# Binding a hydrophobic helical surface on the RGF00026 protein

The site on this bacterial protein, from the uncultured bacterium extrachromosomal DNA RGF00026, posed a problem of covering a long, largely nonpolar surface. Leucines, a methionine and aromatic rings lined its helices, interspersed with polar groups such as K86. A binder had to match that contour without stranding charges against it. All structures and binding outcomes described here came from computational prediction, and none was measured in the laboratory.

Target: MAVNRTRNKAVTLRMTAEELALFQSQFEKSEAKNQTDFVIQLLDEKPIVVNRELSEVLAELKRQGNNLNQIAKQLNQGTPFGEASKRVMNECWVTYRKILEMK

Starting minibinder: MKLKEFLKEPPSKDLLKEFGKIVKDYVNSLDENDPEYLKKLEAAAGIMIFYLKLYLNWGNPEYGKIDEKEMEKKVDEKEKENPEAFKYLDEFLQ

Backbone model:
């Protein structure tokens, strides 16, 4: 007897043993009726929005901040890093203009 | 005007443009022969990176929305972390 299935699309996930253990433990805590309901409930509660432009700009700001921390450390030790300071400032202006053009 | 009071305003595109003008005018005012030139330039870059992160996080649904109370806290914490940068900019803004 053929079963009429409303959910007729599939996705395959590959996990490490540790990732699978985490998934199963959270699924059991959820008390969802099945794993599909569990995943859909998670997506409904905390949808993941991937904005590549936003992610790129946030990564640029992180790199600039890390570089700036190194420059500040060198300046406090009296080591001249003048070109590095100007370079980071110029990169900040590029990122600023990108943010102005977003949305 | 005090920089920290400006940074506590709920961010908007108009304020982002005003902020950019403030930083641009400050950097253009610096004397490259000033012994503290590089420290003052570093201060401008640090405040810019901070504000850009604050602006992006204000309305970012992935990280939750920052309300005015949390924004004031983040600005106060930033001033405590790097009071010299706020001092340099405040001196320019007077």
């Amino acid at each position: 007897m053929a079963v009429n299935r409303t959910r007729n699309k599939a996705v395959t996930l590959r996990m490490t043993a540790e990732e699978l253990a985490l998934f199963q433990s959270q699924f059991e805590k959820s008390e969802a009726k099945n794993q599909t309901d569990f995943v859909i409930q998670l997506l409904d509660e905390k949808p993941i929005v991937v904005n590549r432009e936003l992610s790129e700009v946030l990564a640029e700001l992180k790199r600039q901040g890390n570089n700036l921390n190194q420059i500040a450390k060198q300046l406090n030790q009296g080591t001249p890093f003048g070109e590095a300071s100007k370079r980071v400032m110029n990169e900040c202006w590029v990122t600023y203009r990108k943010i102005l053009e977003m949305k | 005007m005090k920089l920290k009071e400006f940074l506590k305003e709920p961010p908007s595109k108009d304020l982002l443009k005003e902020f950019g003008k403030i930083v641009k005018d400050y950097v253009n005012s610096l004397d490259e022969n000033d012994p503290e030139y590089l420290k003052k330039l570093e201060a401008a870059a640090g405040i810019m990176i901070f504000y850009l992160k604050l602006y992006l996080n204000w309305g970012n649904p992935e990280y939750g929305k920052i309300d005015e109370k949390e924004m004031e806290k983040k600005v106060d914490e930033k001033e405590k972390e790097n009071p010299e940068a706020f001092k340099y900019l405040d001196e320019f803004l007077q």

In the starting model, binder helix 3 ran along the target from L54 to I99, helix 2 lay against target W93, Y96 and L100, and a loop supplied a salt bridge. Each round applied several substitutions together to the current lead, the best design up to that point, and was judged against it.

## Helix 3 and its neighbors

Round 1 introduced V27→L/L41→F/L56→Y. Binder V27 had grazed target M89, L41 had rested on target S85, K86 and M89, and L56 had met target L54, L58, I99 and M102. The combination was predicted to be severely damaging, and no reliable bound arrangement emerged. All three side chains grew, so crowding was a plausible cause.

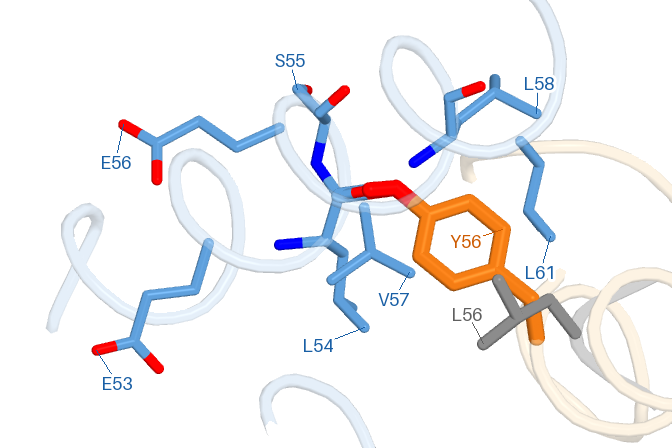
L56→Y near target L54, V57 and L58, with the old side chain in gray, the new one in orange and target residues in blue. Dashes in these pictures mark polar contacts in a single prediction; only those that persist from model to model count as bonds in the text.

Y37→W/A45→Y followed in round 2, replacing residues that had touched target K86 and L68, respectively. The prediction was again of heavy damage, with the binder's placement left uncertain. A tyrosine ring may not have fitted where alanine's methyl group had sat, although the tryptophan could also have contributed.

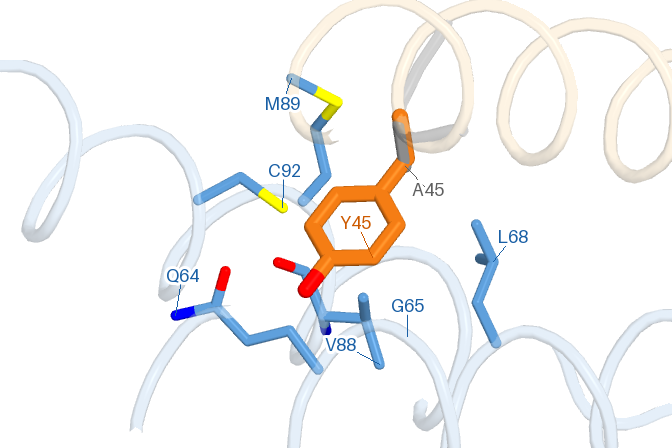
A45→Y near target G65, L68 and C92, with the variant overlaid on the earlier pose.

Round 3 tested L16→S/L38→Y/K53→F. Binder L16 had lain against target Y96 and L100, its backbone hydrogen-bonding to Y96, while L38 had covered target L75 and G82, and K53 had leaned on target L61. These substitutions were predicted to be highly damaging and gave no dependable complex. Serine offered little nonpolar surface, and the two new rings may have been too bulky.

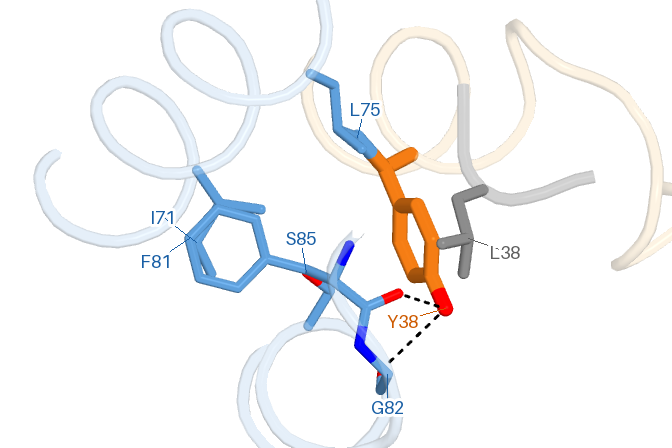
L38→Y among target I71, L75, F81 and G82.

## The flanks and center of the interface

In round 4, K17→L/E32→R altered a lysine lying on target L100 and the glutamate paired with target K86. Severe damage was predicted, and the binder could not be positioned with confidence. Arginine put a positive charge where one had complemented nothing on the target's lysine, so the loss of the salt bridge was a likely contributor.

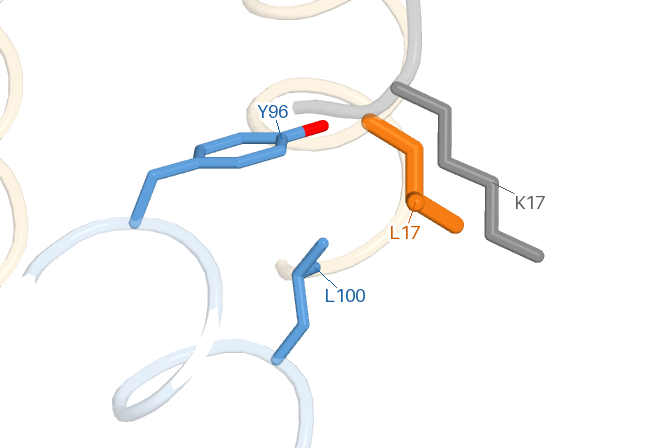
K17→L beside target Y96 and L100.

Round 5 combined G20→D/K39→R/Y55→F. Binder G20 had brushed target W93 and Y96, K39 had contacted target L75, and Y55 had met target I99. The set was predicted to be strongly damaging, yielding no trustworthy pose. Two substitutions were conservative, which cast suspicion on the aspartate, a charge added beside aromatic rings where there had been no side chain.

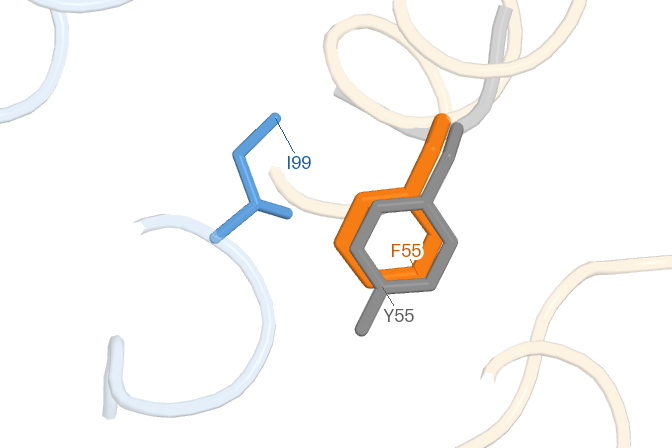
Y55→F beside target I99, with the variant overlaid on the earlier pose.

The substitutions of round 6 were L41→E/L52→K. Binder L41 had packed against target S85, K86 and M89, and L52 against target L61, Y96 and I99. Together they were predicted to be very damaging, and the model settled on no convincing complex. Burying charged groups in place of leucines probably cost more than any pairing with target K86 could repay.

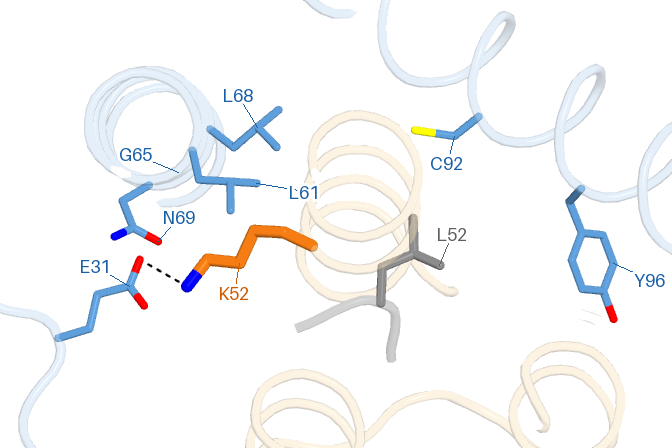
L52→K near target L61, L68, C92 and Y96.

Round 7 made E36→D/K53→Q/D76→E. Of the original residues, only K53 had steadily touched the target, at L61. This variant was predicted to be tolerated, performing about as well as the current lead, and was not carried forward. Glutamine kept the contact and the two acids stayed clear of the target, while binder L56 lost touch with target M102. The charge at binder position 53 thus appeared dispensable.

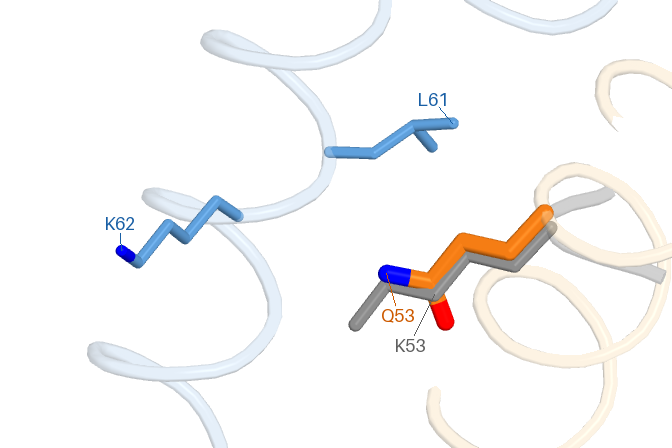
K53→Q beside target L61 and K62.

## The ends and middle of the target helices

K13→E/Y63→L/E68→K made up round 8. Binder K13 had hydrogen-bonded to the backbone of target L100 and M102 and packed on L100. Y63 had only skimmed target L58, and E68 had made no persistent contact. The predicted effect was severely damaging, with no credible bound geometry. Glutamate could not donate hydrogen bonds to backbone carbonyls as lysine could, which may explain part of the loss.

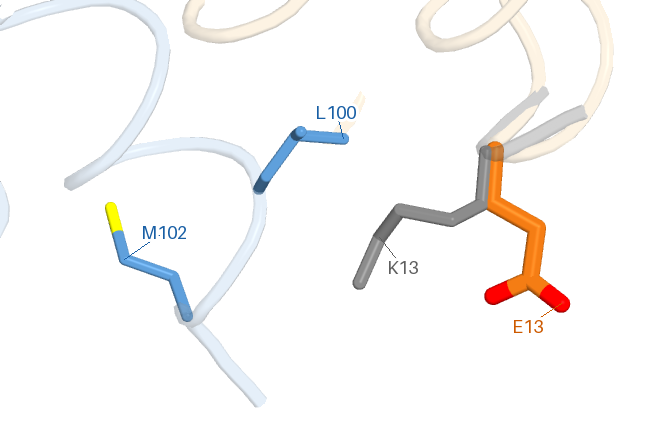
K13→E near target L100 and M102, with the variant overlaid on the earlier pose.

Round 9 paired K13→R/E42→I, changing the same lysine and a glutamate that had lain against target L68, A72 and L75. The pair was predicted to be advantageous and became the current lead. R13 kept the packing and backbone hydrogen bond at target L100, though not the bond to M102. I42 contacted target L68, I71, L75 and S85. Elsewhere, binder N60 reached target L54, and A45 left target L68. Replacing an acid with a hydrocarbon in a leucine-rich patch probably helped, but neither substitution was tested alone.

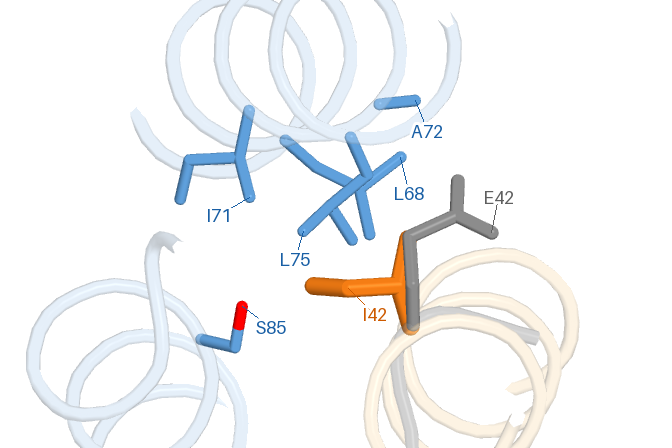
E42→I among target L68, I71, A72, L75 and S85.

Round 10 applied K24→I/Y63→I to the new lead, in which K24 rested on target W93 and Y63 on target L54 and L58. The result was predicted to be greatly damaging, although a pose was still obtained. I24 stayed on W93, but I63 retained only L58. Binder R13 stopped packing on target L100 and L41 left target S85, while A45 and M48 picked up target L68 and Y96, respectively. Isoleucine may have lacked tyrosine's reach, but these modest shifts did not account for so large a decline.

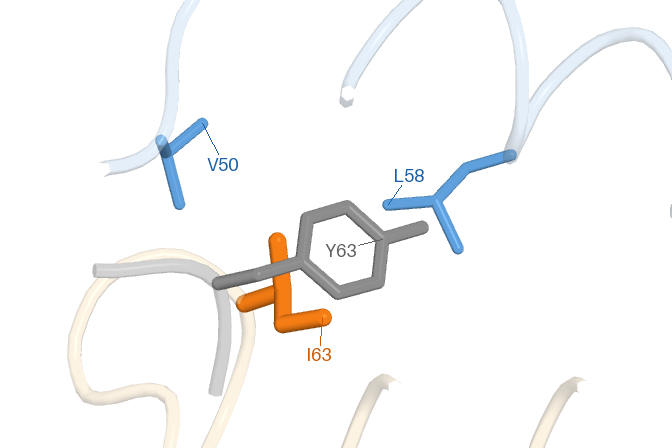
Y63→I near target V50 and L58, with the old binder overlaid on the new pose.

In round 11 the substitutions were I49→V/L52→F/E62→Y. In the current lead, I49 touched target Q64, G65 and C92, L52 touched target L61, Y96 and I99, and E62 scarcely reached target V50 and N51. Predicted to be advantageous, this variant took over as the current lead. Binder V49 now met target L61 and L68, F52 kept the leucine's partners, and Y62 packed on target I48. Binder K39 and A45 also gained contacts with target L75 and L68, respectively. A smaller residue one helical turn from a larger one may have improved the fit, while tyrosine added nonpolar contact at the edge. Their separate contributions remained unresolved.

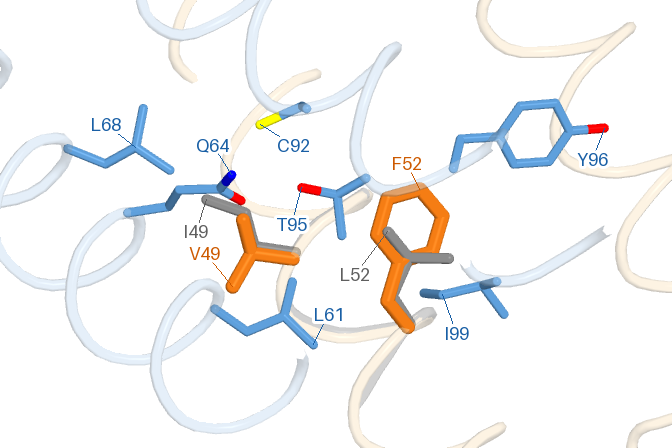
L52→F and I49→V near target L61, L68, C92, Y96 and I99.

## Helix 2, the salt bridge and helix 3

Round 12 brought R13→M/V23→F/E32→D. Binder R13 had bonded to the backbone of target L100, V23 had sat against target W93, and E32 had paired with target K86. A large, damaging effect was predicted, and the binding mode became uncertain. Methionine lacked a hydrogen-bond donor, phenylalanine may have crowded the tryptophan, and aspartate may have been too short for the salt bridge.

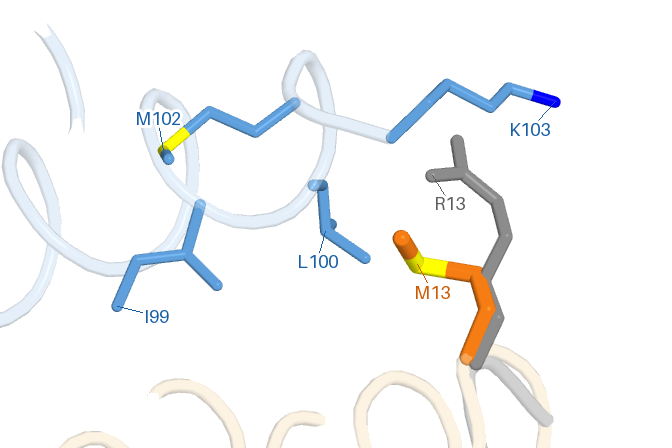
R13→M near target L100, M102 and K103, with the variant overlaid on the earlier pose.

For round 13, K39→Y/V49→A replaced the binder's contact with target L75 and its valine against target L61 and L68. The pair was predicted to be severely damaging and produced no reliable pose. Although valine had served in place of isoleucine, alanine may have left a gap. An effect of the tyrosine could not be excluded.

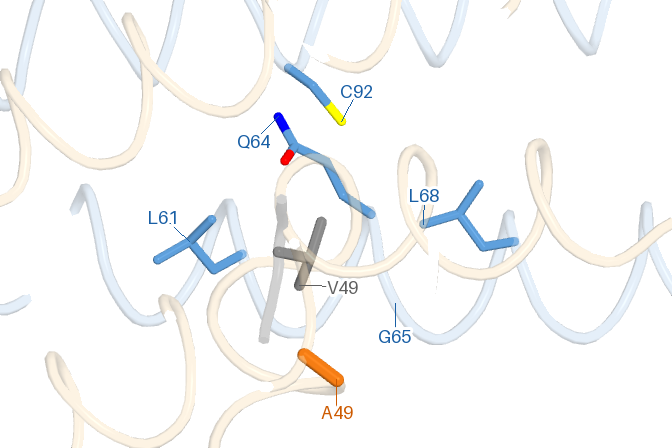
V49→A near target L61, Q64 and L68, with the variant overlaid on the earlier pose.

Round 14 examined L16→N/K17→Y. Both original residues had packed on target L100, and L16 had also engaged target Y96. The modelled outcome was highly damaging, with no well-defined complex. As with serine earlier, a polar side chain at binder position 16 probably covered this nonpolar patch poorly, though position 17 changed too.

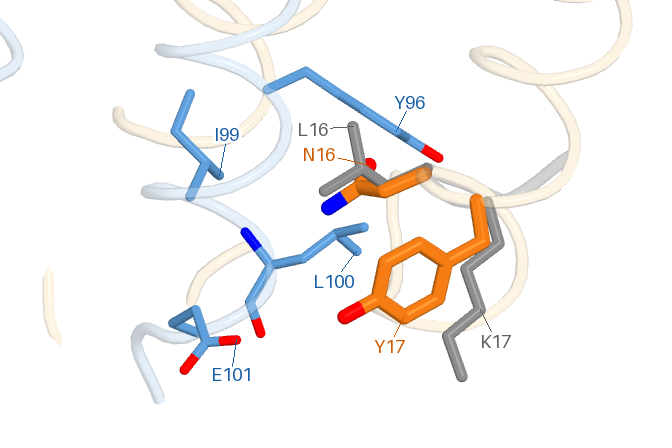
L16→N and K17→Y near target Y96, I99 and L100, with the variant overlaid on the earlier pose.

V23→E/E32→D/Y37→L came in round 15. Binder V23 had contacted target W93, E32 had formed the salt bridge to target K86, and Y37 had lightly touched that lysine. Prediction marked the set as very damaging and could not place the binder securely. A carboxylate against the tryptophan and a shortened salt-bridge partner were both plausible causes.

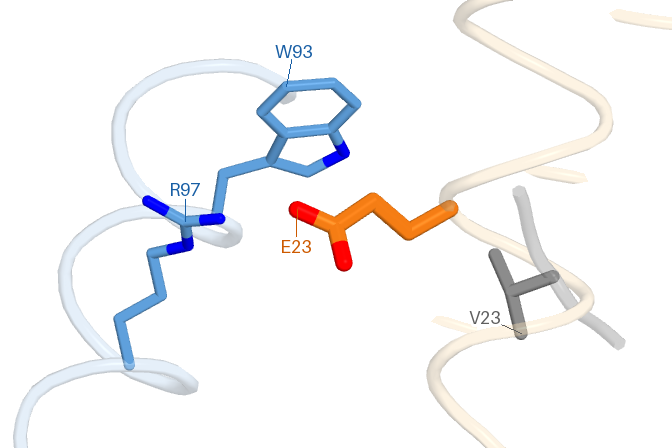
V23→E beside target W93 and R97.

Round 16 tried Y37→L/L56→Y, where Y37 had grazed target K86 and L56 had nestled against target L54, L58 and I99. This pairing was predicted to be severely damaging, and no dependable pose resulted. Tyrosine may have been too large for the leucine's site, as round 1 had also suggested, but it was never tested alone.

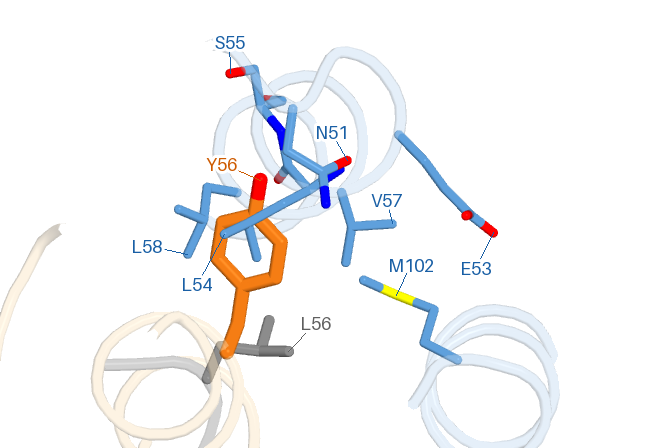
L56→Y near target L54, L58 and M102, with the variant overlaid on the earlier pose.

## The complete interface

The best design was that of round 11, carrying K13→R/E42→I/I49→V/L52→F/E62→Y. It was predicted to be far better than the starting binder, with a confidently modelled interface.

Best design: MKLKEFLKEPPSRDLLKEFGKIVKDYVNSLDENDPEYLKKLIAAAGIMVFYFKLYLNWGNPYYGKIDEKEMEKKVDEKEKENPEAFKYLDEFLQ

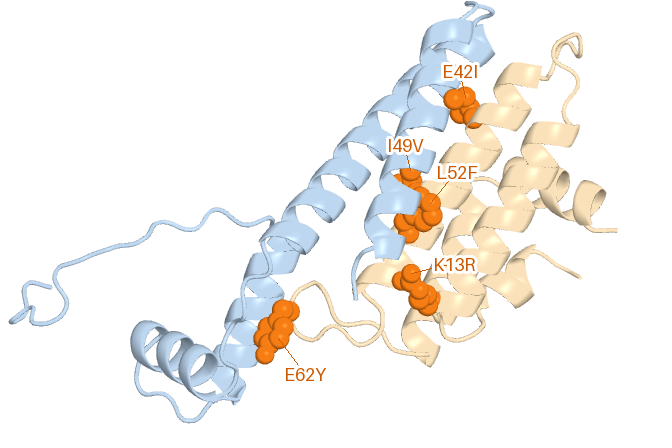
The whole final complex, with the target in pale blue, the binder in pale orange and side chains that differ from the start as orange spheres.

The predictions favored a continuous nonpolar face on binder helix 3, with side chains sized to their sites. That meant aliphatic L38, L41 and I42 against the target stretch from L68 to M89, a small A45 on target L68, and M48 against target M89, C92 and W93. Further along, it meant a medium-sized V49 and aromatic F52 around target L61, followed by L56 against target L54, L58 and I99. On helix 2, L16 covered target Y96 and L100, and a compact V23 met target W93.

At the margins, the predictions favored a positively charged hydrogen-bond donor at binder position 13 for the target L100 backbone, and glutamate at position 32 for target K86. Loop tyrosines completed the interface, with Y62 on target I48 and Y63 packing on target L54 and L58 while hydrogen-bonding to target S55 and the N51 backbone.

Because substitutions were always grouped, the features to avoid were inferences. The predictions disfavored variants with polar or charged groups at binder positions 16, 20, 23, 41 or 52, or with aromatic rings at 23, 38, 41, 45 or 56. They likewise disfavored those that shrank position 49 to alanine or replaced the donor at 13 with a non-donor, and those that changed E32 or Y63.